Researcher: The target is a bacterial GIY-YIG nuclease family protein: MTFYVYAIQSMSGRIYIGQTADFEKRLALHNAGAVSPTRHDRPWTLRKLQAFGTREQARYLERCLKRSRGSRQKWLATK

The starting antibody Fv, numbered sequentially along each chain, is: VH: EVQLVESGGGLVQPGGSLRLSCAASGFDLENYFIHWVRQAPGKGLEWVASILAYVGLTSYADSVKGRFTISADTSKNTAYLQMNSLRAEDTAVYYCARLFALAFDYWGQGTLVTVSS VL: DIQMTQSPSSLSASVGDRVTITCRASQSSSNFLAWYQQKPGKAPKLLIYSTSSLQSGVPSRFSGSRSGTDFTLTISSLQPEDFATYYCQQRSGSGYTFGQGTKVEIK

Predicted starting complex, target first:
Amino acid sequence: MTFYVYAIQSMSGRIYIGQTADFEKRLALHNAGAVSPTRHDRPWTLRKLQAFGTREQARYLERCLKRSRGSRQKWLATK
Amino acid sequence: EVQLVESGGGLVQPGGSLRLSCAASGFDLENYFIHWVRQAPGKGLEWVASILAYVGLTSYADSVKGRFTISADTSKNTAYLQMNSLRAEDTAVYYCARLFALAFDYWGQGTLVTVSS
Amino acid sequence: DIQMTQSPSSLSASVGDRVTITCRASQSSSNFLAWYQQKPGKAPKLLIYSTSSLQSGVPSRFSGSRSGTDFTLTISSLQPEDFATYYCQQRSGSGYTFGQGTKVEIK
Repeated sequence: MTFYVYAIQSMSGRIYIGQTADFEKRLALHNAGAVSPTRHDRPWTLRKLQAFGTREQARYLERCLKRSRGSRQKWLATK
Repeated sequence: EVQLVESGGGLVQPGGSLRLSCAASGFDLENYFIHWVRQAPGKGLEWVASILAYVGLTSYADSVKGRFTISADTSKNTAYLQMNSLRAEDTAVYYCARLFALAFDYWGQGTLVTVSS
Repeated sequence: DIQMTQSPSSLSASVGDRVTITCRASQSSSNFLAWYQQKPGKAPKLLIYSTSSLQSGVPSRFSGSRSGTDFTLTISSLQPEDFATYYCQQRSGSGYTFGQGTKVEIK
């Protein structure tokens, strides 16, 4: 089962970081207004998506990216 | 302006092969789920396949697994449907479509595939 | 897998009538149901996504709602340009399922 850490970007240039096993559905939830932090700046489009073999690996990276602006900026700067 | 344009349809004998193209403009195809949906003459809509080219994530309807392959060339902003071992029941207009909110917000005009002896 | 059953299969109505089309899911399903309009020889056009959200550029006479596993498309005042076939759609597993269609004829 594959797990993803994602960055999505709004039209205004805002970035939201998340983790999911089903990116297709998760992106739809953001754009349906069902996720409070992303409700007001829709639509959101894919900026970066990284796959992992375990949820623990994905959650670890997500946590690091949410806590550290430097780690987030470095991660977003790579392909 | 978002556009999708299908091409590559035609007449083919059973057991034959055909490759369809879906050229996208007005957005980066790599960042969206792109789907193929078909419609047999006088019938309803049937989902065929999807791709998210960013990570190479694909899905197929059971009716086409092992025979059809969806792919993309992001440098050409184009998705493809390689159809092998074609059967009469594959006769349809084939649409490509872009996914938004688990719905298809933009569609091409379709390309007709006819599988007949 | 979720099966989508539309009713009616066809209907005739006069300009100005209120028209309702129902799409029933075979089991409990998400709110990610879409409605499409298709005219002969043309690609489908998205009308409603996420059960009740109106797609940009779609007239406000179109609306969507849900009660349990029954999803409804309503045209509040039928217009001549609304003569078409209508399809519902949902995601099922990693794929997508459409209803069989409802043909709306003006008369």

Modeller: All structures and binding effects here are computed predictions, and none comes from a laboratory measurement.

Researcher: VH Y54 rests against target L46, K48 and L49, VH L102 against target E24, K25 and A28, and VL Y96 hydrogen-bonds to target E24. Do VH Y54Q, VH L102G and VL Y96K bring about stronger binding than the starting design's?

Modeller: Yes, stronger binding is predicted, and this variant becomes the template. VH Q54 hydrogen-bonds to the target's L46 backbone, VL K96 forms a salt bridge with E24, and VH G102 only grazes A28. The new polar pairings plausibly outweigh the lost packing, though no mutation can be credited alone.

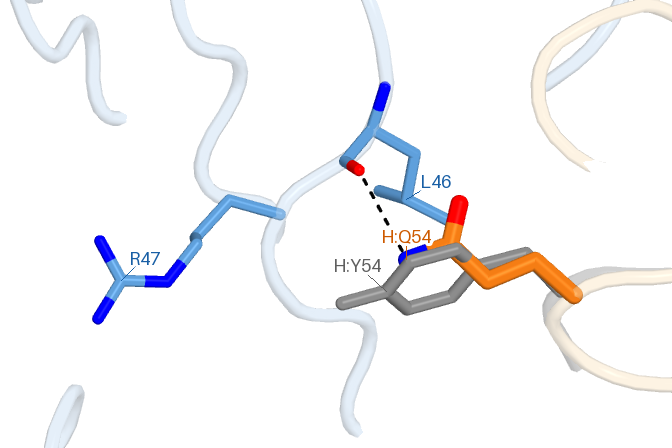
VH Y54Q near target L46 and R47, with the old binder laid onto the new pose, the old side chain gray, the new one orange and target residues blue. Dashes in these pictures mark polar contacts in a single prediction; the description keeps to bonds found in a majority of the models.

Researcher: VH F33 sits against target F23 and E24, VH A101 against target N31 and A32, and VL S94 brushes E24. Do VH F33H, VH A101L and VL S94Y make a better binder?

Modeller: No, a far worse one is predicted, with no reliable placement on the target. Histidine may suit F23 less well than phenylalanine does, or the larger side chains may crowd the interface.

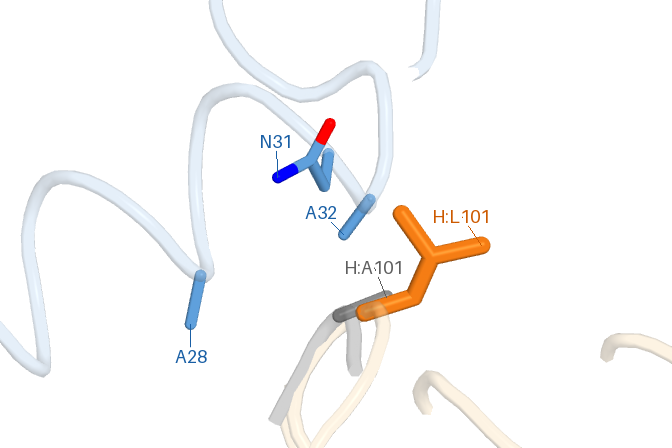
VH A101L near target A28, N31 and A32, with the variant laid onto the template's pose.

Researcher: VH N31 touches target T45, VH Q54 bonds to the L46 backbone, and VL F32 lies on target A28 and L29. Do VH N31Y, VH Q54H and VL F32Y strengthen or weaken the complex?

Modeller: They weaken it greatly in the prediction. VH Y31 meets L46, VH H54 reaches L46, K48 and L49 with its backbone bond moved to L49, and VL Y32 adds K25. These broader contacts don't explain the drop, though losing the L46 bond may contribute.

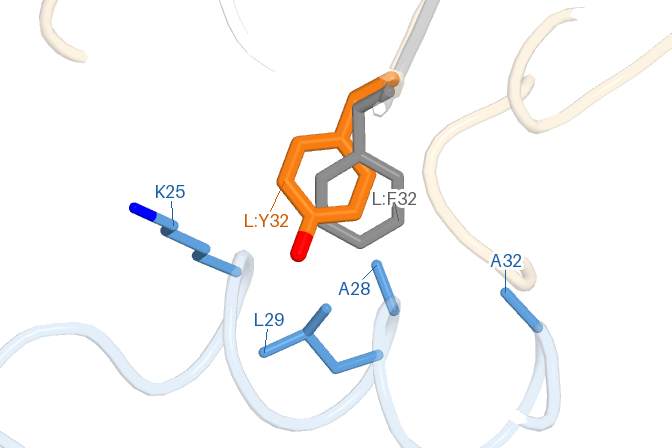
VL F32Y beside target K25, A28, L29 and A32.

Researcher: VL F32 covers target A28 and L29, while VL R91 pairs with target D22 and E24 and touches K25. Is the variant with VL F32S and VL R91K stronger or weaker than the template?

Modeller: Much weaker, as modelled. VL S32 makes no lasting contact, and VL K91 keeps the salt bridge to D22 but only leans on E24. Serine is probably too small for that nonpolar patch, and lysine lacks arginine's broad charged group for spanning neighboring acids.

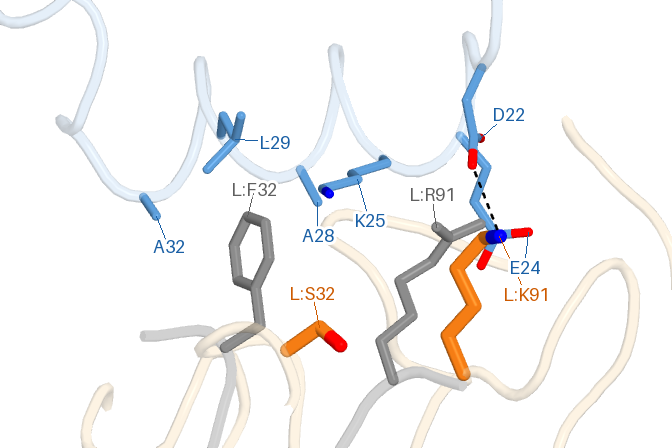
VL R91K and VL F32S with target D22, E24, K25, A28, L29 and A32.

Researcher: VH V55 contacts target L46 and L49, and VH F100 contacts target N31 and P43. I only have budget for variants that improve binding. Does VH V55I with VH F100E qualify?

Modeller: It doesn't; predicted binding falls sharply and the pose becomes uncertain. Replacing a ring against proline with a carboxylate seems the likelier cause, but the isoleucine isn't tested separately.

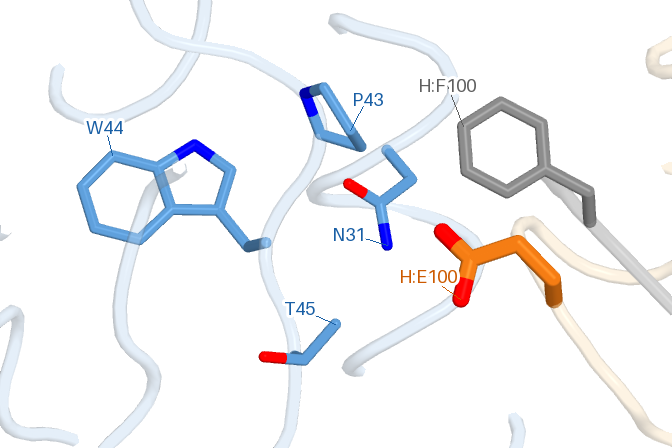
VH F100E near target N31, P43, W44 and T45.

Researcher: VH L99 lies against target E24, and VH A101 against target N31 and A32. Is binding diminished with VH L99F and VH A101R?

Modeller: Yes, it is predicted to be greatly diminished, and no dependable pose emerges. Both side chains grow, perhaps beyond the room between this loop and the target helix.

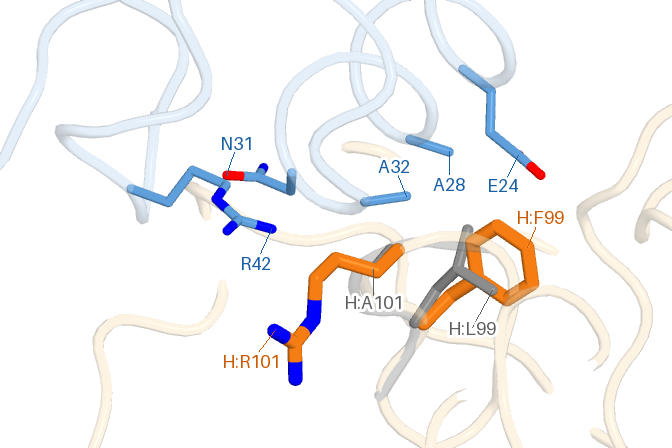
VH A101R and VH L99F near target E24, A28, N31 and A32, with the variant laid onto the template's pose.

Researcher: VH H35 now only skims target E24, and VH F100 rests on target N31 and P43. Do VH H35G and VH F100Y give stronger binding than the template's?

Modeller: Yes, the predicted binding is stronger, so this is the new template. VH G35 has no persistent target contact, and VH Y100 keeps the ring on N31 and P43. The histidine appears dispensable, but the contacts don't account for the gain.

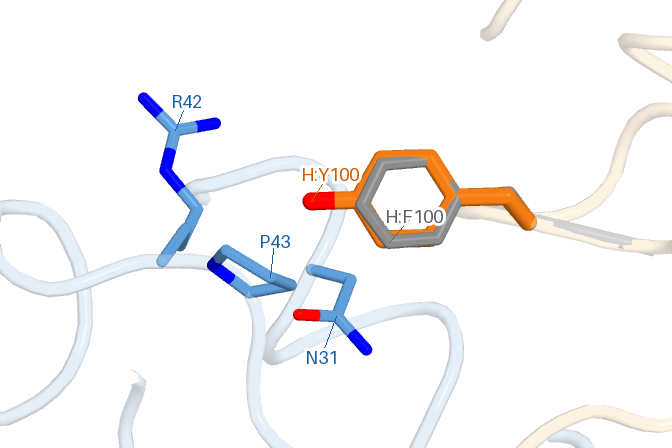
VH F100Y beside target N31, R42 and P43.

Researcher: VH Q54 holds the target's L46 backbone, VH Y100 meets target N31 and P43, and VL F32 meets A28 and L29. Do VH Q54V, VH Y100F and VL F32Q improve the binder?

Modeller: No, it is predicted to be worse. VH V54 hardly reaches L46, while VH F100 keeps the same partners. VL Q32 bonds to the K25 backbone and touches L29 but leaves A28. Valine's side chain cannot hydrogen-bond, which may add to the cost of uncovering A28.

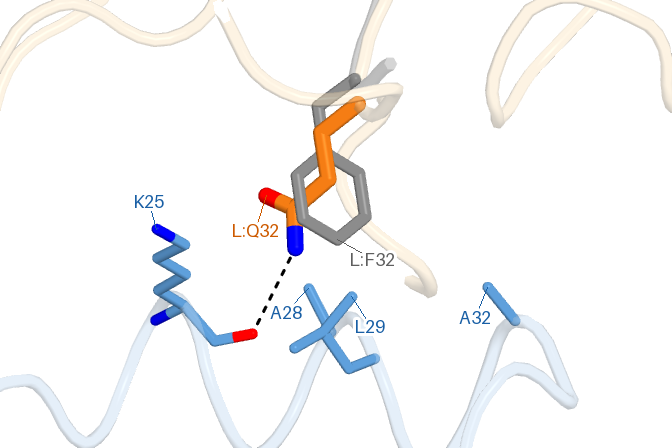
VL F32Q with target K25, A28, L29 and A32.

Researcher: VH F33 nestles against target F23, E24 and L27, and VH Y100 against target N31 and P43. Do VH F33Y and VH Y100H strengthen or weaken the complex?

Modeller: They weaken the modelled complex severely, leaving no trustworthy pose. A hydroxyl may fit poorly beside F23 and L27, and histidine offers P43 a smaller, more polar ring.

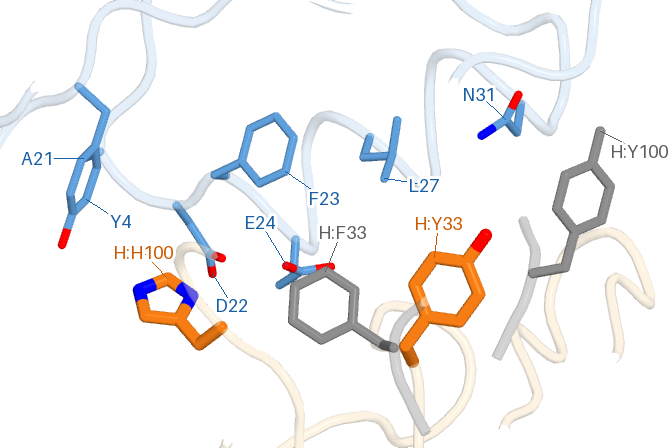
VH F33Y and VH Y100H with target residues including F23, E24, L27 and N31.

Researcher: VH L99 touches target E24, VL F32 covers A28 and L29, and VL S94 is just within reach of E24. Is the variant with VH L99Y, VL F32T and VL S94R stronger or weaker than the template?

Modeller: Weaker, by prediction. VH Y99 gains a hydrogen bond to E24 and VL R94 a salt bridge to D22. However, VL T32 scarcely meets A28, and VH F33 loses F23 and L27. The added polar bonds apparently don't repay the lost hydrophobic packing.

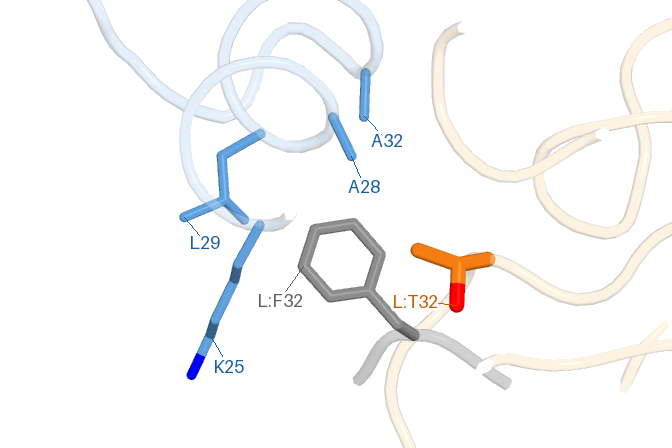
VL F32T near target K25, A28, L29 and A32.

Researcher: VH Y100 sits on target N31 and P43, and VH A101 on target N31 and A32. Does VH Y100M with VH A101V earn a place in my budget?

Modeller: It doesn't; expected binding drops steeply. VH M100 loses P43, while VH V101 keeps alanine's partners. Elsewhere, VH F33 loses L27 and VH Q54 loses its L46 bond. The missing ring or the bulkier valine may shift the whole fit.

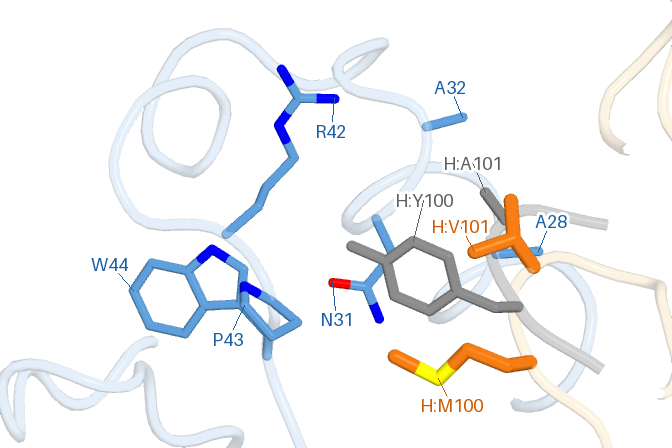
VH A101V and VH Y100M with target residues including N31, A32 and P43.

Researcher: VH F33 contacts target F23, E24 and L27, VH L57 grazes target Y4 and F23, and VH Y100 contacts target N31 and P43. Is binding diminished with VH F33Y, VH L57N and VH Y100R?

Modeller: Yes, heavily in the prediction, and the binder has no settled position. Each mutation adds polarity against a largely nonpolar partner, so any could be responsible.

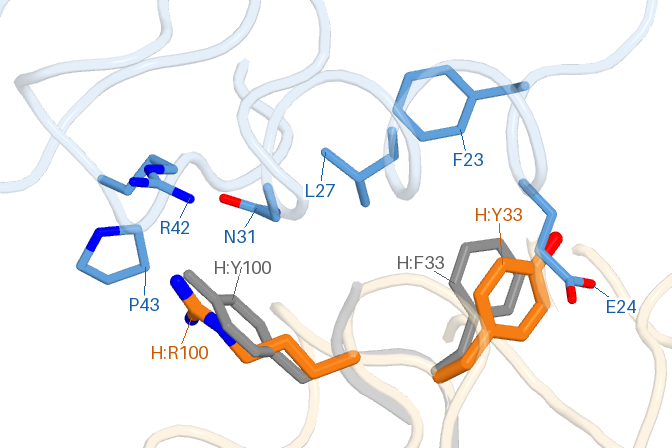
VH F33Y and VH Y100R near target F23, L27, N31 and P43, with the variant laid onto the template's pose.

Researcher: VH F33 lies on target F23, E24 and L27, while VL S50 and VL S94 lightly touch target A32 and E24, respectively. Do VH F33N, VL S50K and VL S94W bind more strongly than the template?

Modeller: No, predicted binding weakens drastically, without a credible pose. Asparagine probably cannot replace the ring's hydrophobic surface, and the bulkier VL residues may also interfere.

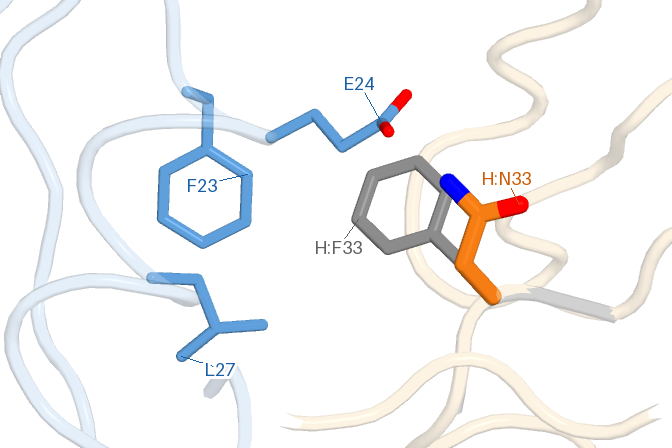
VH F33N near target F23, E24 and L27, with the variant laid onto the template's pose.

Researcher: From those same contacts, do VH F33Q and VL S94Y make a better binder?

Modeller: No, a much worse one is predicted, again with an uncertain pose. Every replacement of VH F33 so far is more polar and loses the pose, suggesting that phenylalanine matters, although other mutations always accompany it.

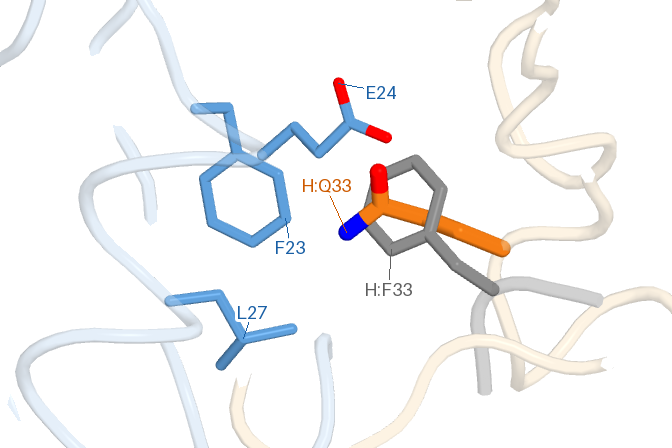
VH F33Q with target F23, E24 and L27.

Researcher: VH G56 has no regular target contact, VH Y100 touches target N31 and P43, and VL F32 touches A28 and L29. Do VH G56D, VH Y100F and VL F32L strengthen or weaken the complex?

Modeller: They are predicted to strengthen it, and this variant becomes the template. VH D56 makes no stable contact either, while VH F100 and VL L32 keep their predecessors' partners. Leucine preserves nonpolar cover without a hydroxyl or amide, which may suit A28 and L29, but the contacts don't reveal the source of the gain.

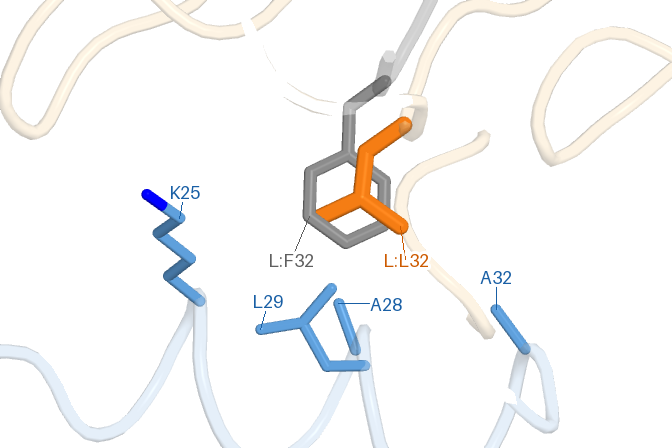
VL F32L beside target K25, A28, L29 and A32.

Researcher: Which design is best overall?

Modeller: That last variant, with a confident modelled interface and far better predicted binding than the start. It carries VH H35G, Y54Q, G56D and L102G, plus VL F32L and Y96K, with VH 100 back to phenylalanine: VH: EVQLVESGGGLVQPGGSLRLSCAASGFDLENYFIGWVRQAPGKGLEWVASILAQVDLTSYADSVKGRFTISADTSKNTAYLQMNSLRAEDTAVYYCARLFAGAFDYWGQGTLVTVSS VL: DIQMTQSPSSLSASVGDRVTITCRASQSSSNLLAWYQQKPGKAPKLLIYSTSSLQSGVPSRFSGSRSGTDFTLTISSLQPEDFATYYCQQRSGSGKTFGQGTKVEIK

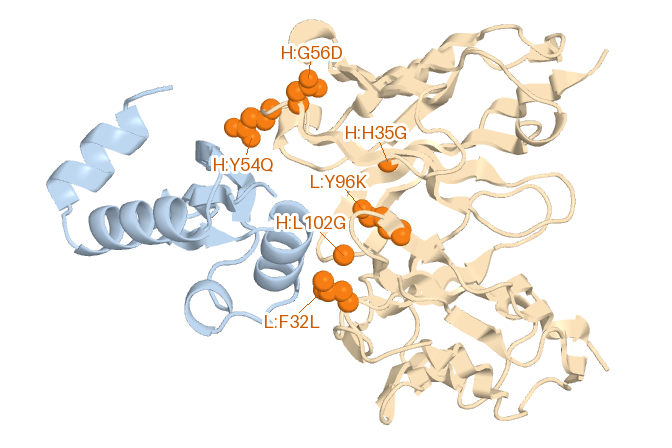
The final complex, with the target pale blue, the binder pale orange and side chains that differ from the start as orange spheres.

Researcher: What does this target want from a binder?

Modeller: The predictions favor positive charges at its acidic patch, with VL R91 pairing with D22 and E24, and VL K96 with E24. They favor hydrophobic packing nearby: VH F33 on target F23 and L27, leucine or phenylalanine at VL 32 on A28 and L29, and phenylalanine or tyrosine at VH 100 on target N31 and P43. Glutamine at VH 54 suits the target's L46 backbone, with VH V55 covering L46 and L49.

They disfavor polar replacements at VH 33 and VL 32, other side chains tried at VH 100, enlarging VH L99, VH A101 or VL S94, and trading hydrophobic packing for extra polar bonds. Because the mutations come in groups, each single-position preference remains an inference.